Client: The target is a bacterial DUF5666 domain-containing protein: MSIFALILIATFTLLEPNLSYADNTKEQRKLSVKELCLVPSTEKLKGKEVRVYGQVSSIGDKRRAFLGNRINQVVDIVLTPIKEDKTHPGCYVSCPVKVPGEVCQHVNGKLHCREITSPELKANLETISRLKGGETITVKGILKEIQIIPLHSIGGQSKYIANPILLECSILEIGK

The starting design is a 69-residue minibinder: MEIWLFDVDGRPGVIIDDGKIPVMTRSPRKIREAIRKVEENPSENQEEALRALREVLRKVEADPRYRDQ

This is the structural model for those sequences.
């Protein structure tokens, strides 16, 4: 084997990095709710941003969300699998979306209130206001965990659902 | 209409499945809507369902995360 051939083999092995494959898979991570719920290990996706599409199951009331020392108003958007995937509706994705609102807390026995708003928060609220339930939407957020939740029917059997929880969730598109 | 109850770390919620898209929620507004639907549709388990839903409602209405003050 010539010295030339050995150099080429070494450069080839150095030039076969996983860079393009890994980068391309990130761009193709639009997951259905069903796919996200079937992930066999949360460790691969935990802490990573995911893009998820599903049907709107519910649009919650405004509530407080505590993010470290900060308090924000959020609306919980919950997604279920799309109609094509509905053979087993045991999967619900929680997508708390920040919205404008007044947050109040007690500081040294006094009630202190402040308004939290921004163009981004106003856009979130406007987008949520267009939802009625049942729309297919795409969201993004950071996967915190997938909770496995036991359900109890009245007078009946128990079953389980999967509940992926997203952080810093936002709606990317309504439809498609 | 099927109603499923859950409680995660003392935070109860419901899943309501009336043959359309199932609704998973801890929202007091959505739970009140479910209560009204159960009241309007007599069934063998109606009283037990209402008692359970009203207890979930009481707990979520008291939760600081759903109340600003």

How does it sit on the target?

Consultant: Its first strand pairs with the backbone of target H152, and its third hydrogen-bonds to target S57 and S58. Between them, its hydrophobic side chains cover target Y92, I149, L151 and I161, while its tail lies along target R63 and R64. All structures and outcomes here come from computational prediction, not from measurement.

Client: What does M24->F do? This methionine, on the binder's third strand, touches target V78, Y92 and I161.

Consultant: It is predicted to be helpful and becomes the baseline. Phenylalanine keeps those contacts and the backbone hydrogen bonds, and also reaches target I149. The ring probably fills the hydrophobic patch more completely.

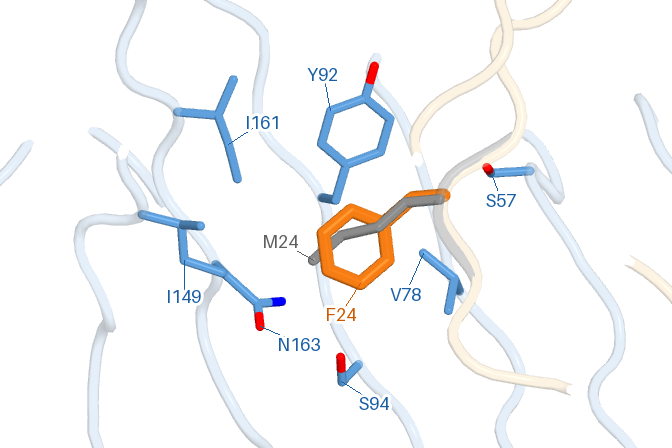
M24->F, with the old side chain gray, the new one orange and target residues blue, including V78, Y92, I149 and I161. The close-ups each come from a single predicted structure, whose polar contacts are dashed; the text counts only contacts that most of the models share.

Client: And I3->H? In the binder's first strand, I3 only grazes target H152, S153 and I154.

Consultant: That candidate scores far below the baseline. It has no reliably predicted placement, so contacts cannot explain the result. A more polar residue may unsettle the pairing strand.

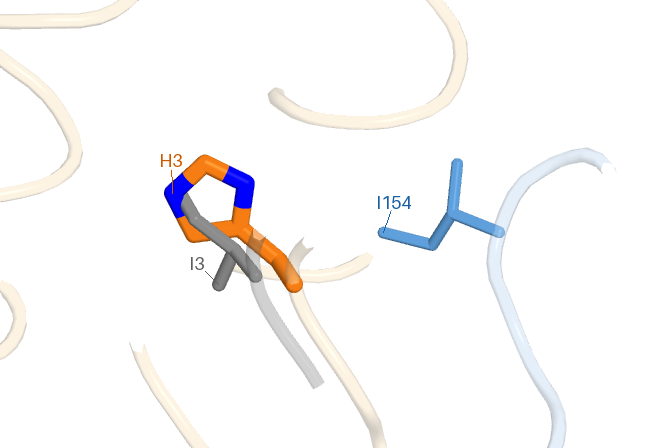
I3->H beside target I154.

Client: Binder R65, in the tail, bonds to the backbone of target R64, touches target F66 and sits near target R63. What about R65->E?

Consultant: It is predicted to be advantageous, making the baseline M24->F + R65->E. Glutamate forms a salt bridge with target R63, lies against target R64, A65 and F66, and hydrogen-bonds to the F66 backbone. Relief of repulsion between positive charges is a likely reason.

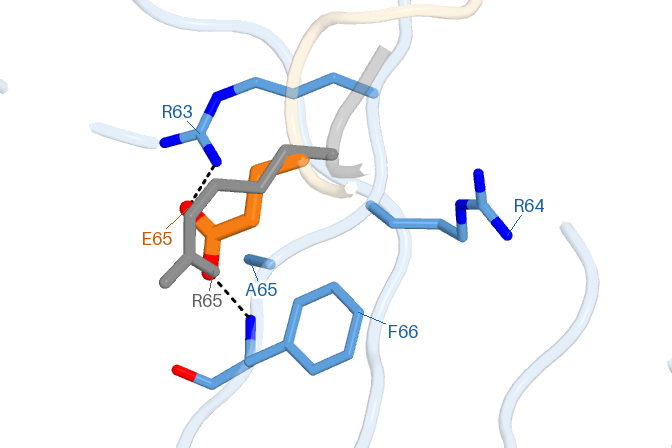
R65->E with target R63, R64, A65 and F66.

Client: Binder R67 also lies near a positive charge, target R64. How does R67->Y fare?

Consultant: It scores about level with the baseline and is not kept. Tyrosine hydrogen-bonds to target R64 and rests against it, but binder E65 loses some contacts, so the changes may cancel.

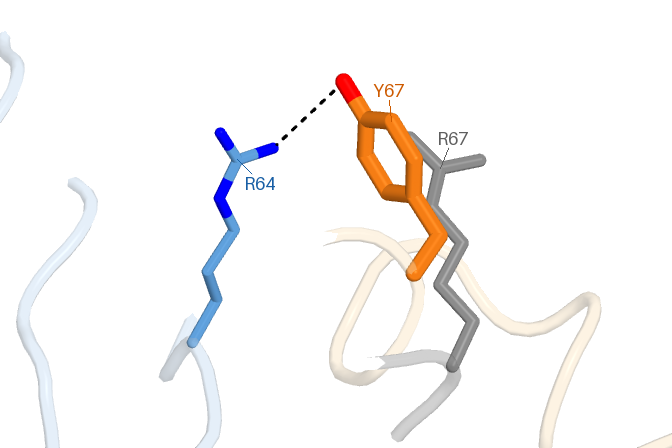
R67->Y beside target R64.

Client: What about I21->V? That binder loop residue contacts target Q55, S57 and G134.

Consultant: It is predicted to be harmless, and the baseline stays. Valine retains only target S57, which suggests the other contacts contribute little.

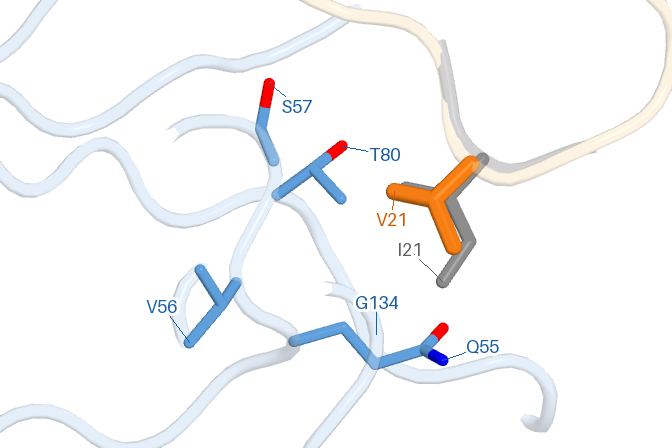
I21->V with target Q55, S57 and G134.

Client: And E65->G, at the tail glutamate that pairs with target R63?

Consultant: It is predicted to be tolerated, with no gain, so E65 stays. Glycine loses the salt bridge and bonds to the backbone of target R64. The earlier improvement therefore probably owes more to removing arginine than to forming the bridge.

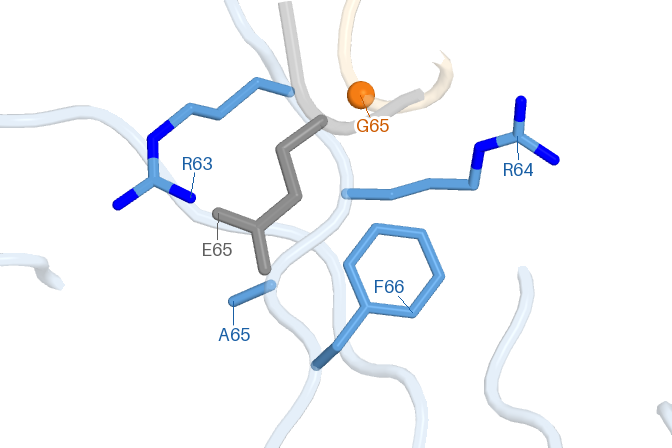
E65->G with target R63, R64, A65 and F66.

Client: Binder P22, in a loop, leans on target Y92, and its backbone bonds to target S57. What happens with P22->E?

Consultant: This candidate is expected to be a weaker binder. Glutamate keeps both contacts and adds a hydrogen bond to target Y92, while binder I21 slips off target Q55 and G134. Those changes explain little, but proline's rigidity may help shape the loop.

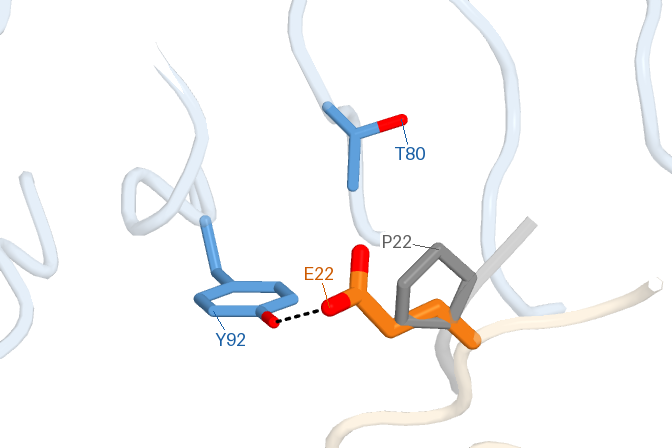
P22->E near target T80 and Y92.

Client: How about Y66->F, where the binder's tail tyrosine rests on target R63?

Consultant: It scores much like the baseline and is not adopted. The ring still rests on target R63, so the hydroxyl seems dispensable.

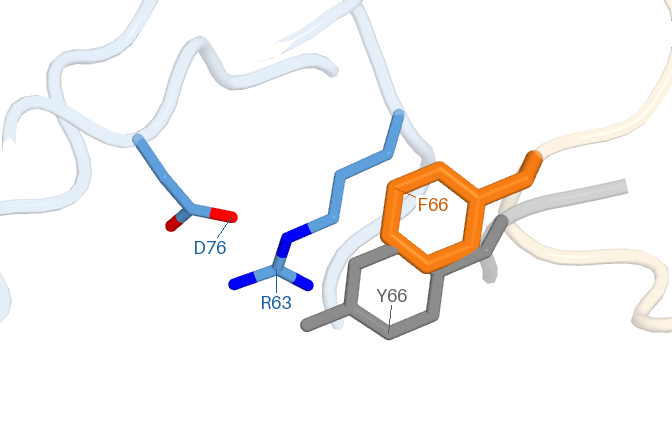
Binder Y66->F with target R63 and D76.

Client: And V23->S? This valine, on the binder's third strand, only brushes target S57 and S58.

Consultant: It is predicted to be harmless, leaving the baseline unchanged. Serine makes equally little contact, so this side chain probably matters little to the interface.

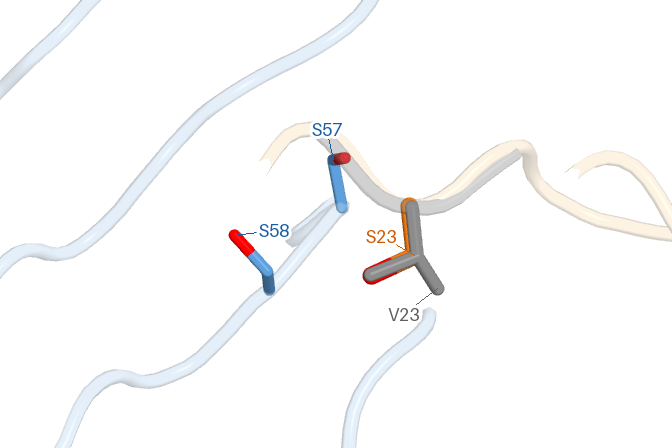
V23->S beside target S57 and S58.

Client: Binder F6, on the first strand, sits against target I149 and L151. What does F6->T do?

Consultant: It is predicted to be severely damaging. Threonine still touches both, but binder F24 loses target I149, and binder W4 loses target Q157 and S158. A small, partly polar side chain probably cannot fill this space or support its neighbors.

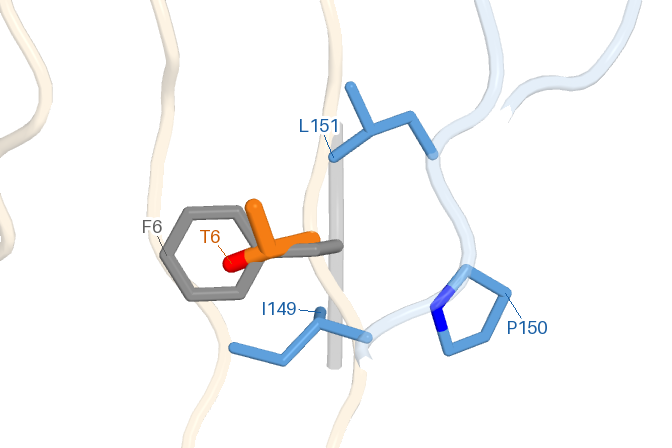
F6->T with target I149, P150 and L151.

Client: On the same strand, binder W4 spreads over target L151, H152, S153 and Q157 through K159. What about W4->Y?

Consultant: It is predicted to be tolerated, without displacing the baseline. Tyrosine touches target L151, S153 and K159, and hydrogen-bonds to that lysine. Tryptophan's broad coverage appears unnecessary.

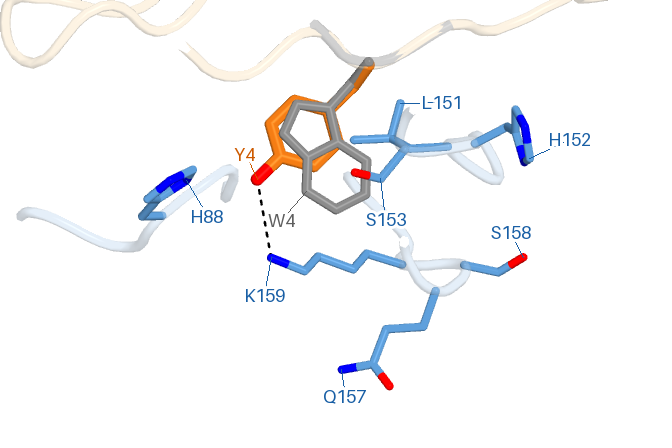
W4->Y among target L151, H152, S153, Q157, S158 and K159.

Client: And F6->N, replacing the binder ring that meets target I149 and L151?

Consultant: It scores far below the baseline. Asparagine keeps only target I149, and binder P22 loses target Y92. As with threonine, the likely problem is too little hydrophobic bulk against a nonpolar surface.

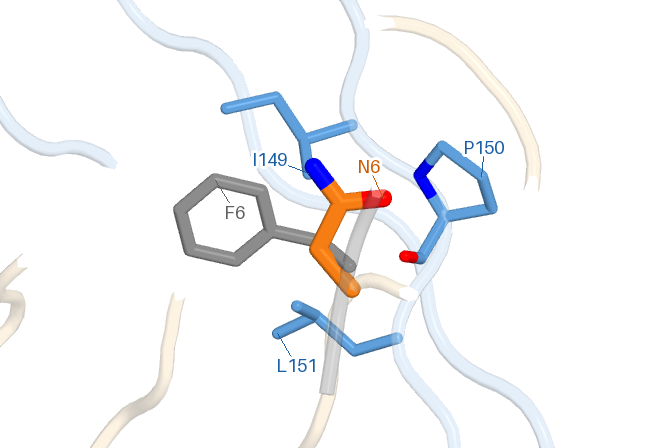
F6->N with target I149, P150 and L151.

Client: Binder I15, on the second strand, contacts target Y92 and L151. How does I15->G fare?

Consultant: It is predicted to be harmful. Glycine makes no lasting contact, and binder F24 loses its backbone hydrogen bonds to target S57 and S58. Removing the side chain may leave a cavity and loosen the sheet.

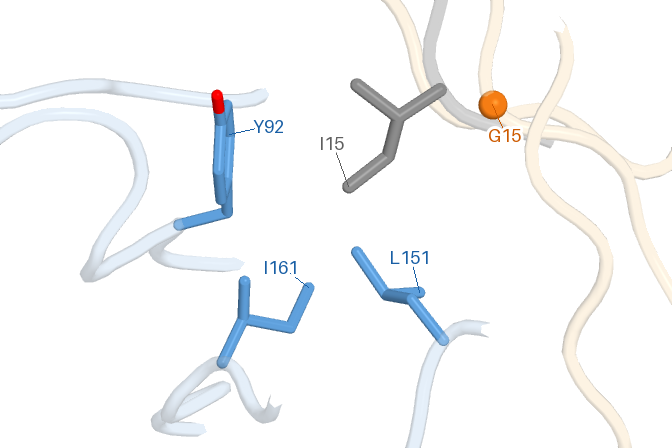
I15->G with target Y92, L151 and I161.

Client: What about V8->E? This valine, on the binder's first strand, touches target I149.

Consultant: That candidate scores below the baseline. Glutamate only skims target Q147 through P150, probably because a charge is poorly suited to this largely nonpolar stretch.

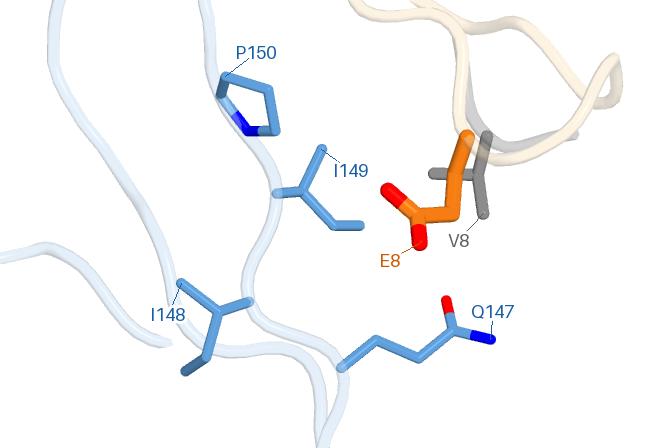
V8->E near target Q147, I148, I149 and P150.

Client: And W4->Q, at the binder tryptophan covering target L151 through S153 and Q157 through K159?

Consultant: It is expected to be a stronger binder, and the mutation joins the baseline. Glutamine touches target L151 and S153 and hydrogen-bonds to that serine. Binder I3 now rests on target I154 and pairs with its backbone. A slimmer side chain than tryptophan or tyrosine may let the strand pairing extend.

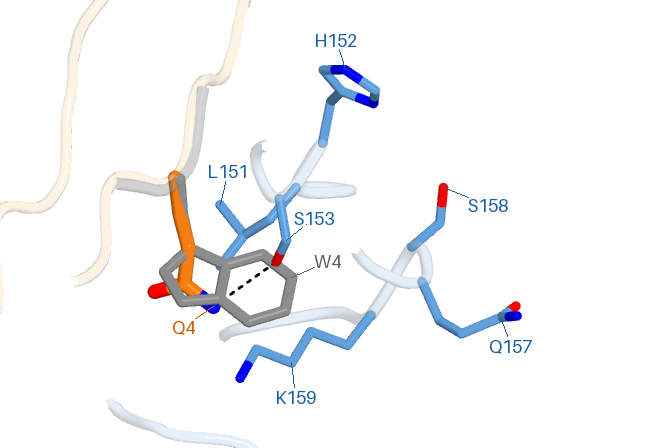
W4->Q among target L151, H152, S153, Q157, S158 and K159.

Client: Binder R29, on the first helix, forms a salt bridge with target D61. What does R29->Y do?

Consultant: It is predicted to be damaging. Tyrosine hardly reaches target D61, and the tail's contacts shift too. Losing the charge pair is the likely cause.

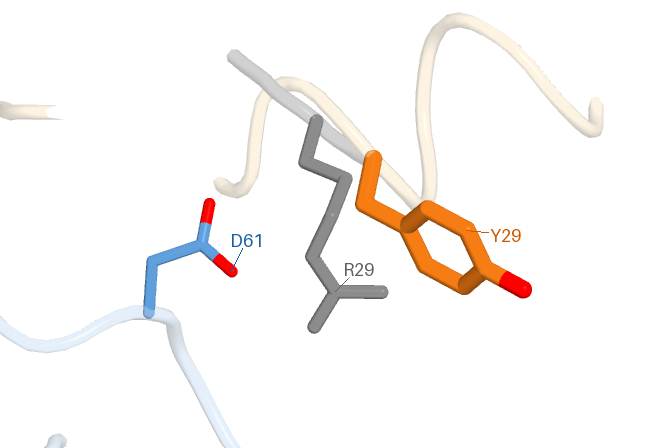
R29->Y beside target D61.

Client: Which design comes out best overall?

Consultant: W4->Q + M24->F + R65->E, which scores far above the start and has a confidently predicted interface. Its sequence is: MEIQLFDVDGRPGVIIDDGKIPVFTRSPRKIREAIRKVEENPSENQEEALRALREVLRKVEADPEYRDQ

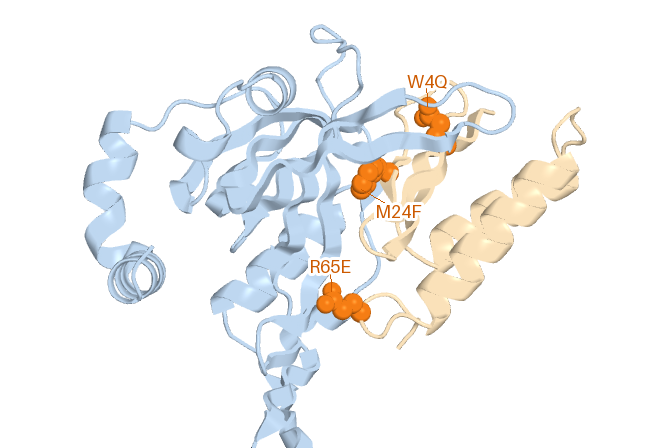
The whole final complex, with the target pale blue, the binder pale orange and the side chains from W4->Q + M24->F + R65->E as orange spheres.

Client: So what does this target want from a binder?

Consultant: The predictions favor a hydrophobic sheet face, made of binder F6, V8, I15 and F24, over target V78, Y92, I149, L151 and I161, with aromatic rings at binder positions 6 and 24. Backbone hydrogen bonds flank that patch: binder I3 and L5 pair with target I154 and H152, while binder P22 and F24 meet the strand carrying target S57. At binder position 4, glutamine is preferred to the larger rings.

Around the charged region, they favor arginine at binder position 29, opposite target D61, and glutamate or glycine over arginine at binder position 65, near target R63. Binder positions 21, 23, 66 and 67 each accept the substitution tried.

They most strongly disfavor histidine at binder position 3 and small polar residues at position 6. They also weigh against glutamate at 8 or 22, glycine at 15 and tyrosine at 29.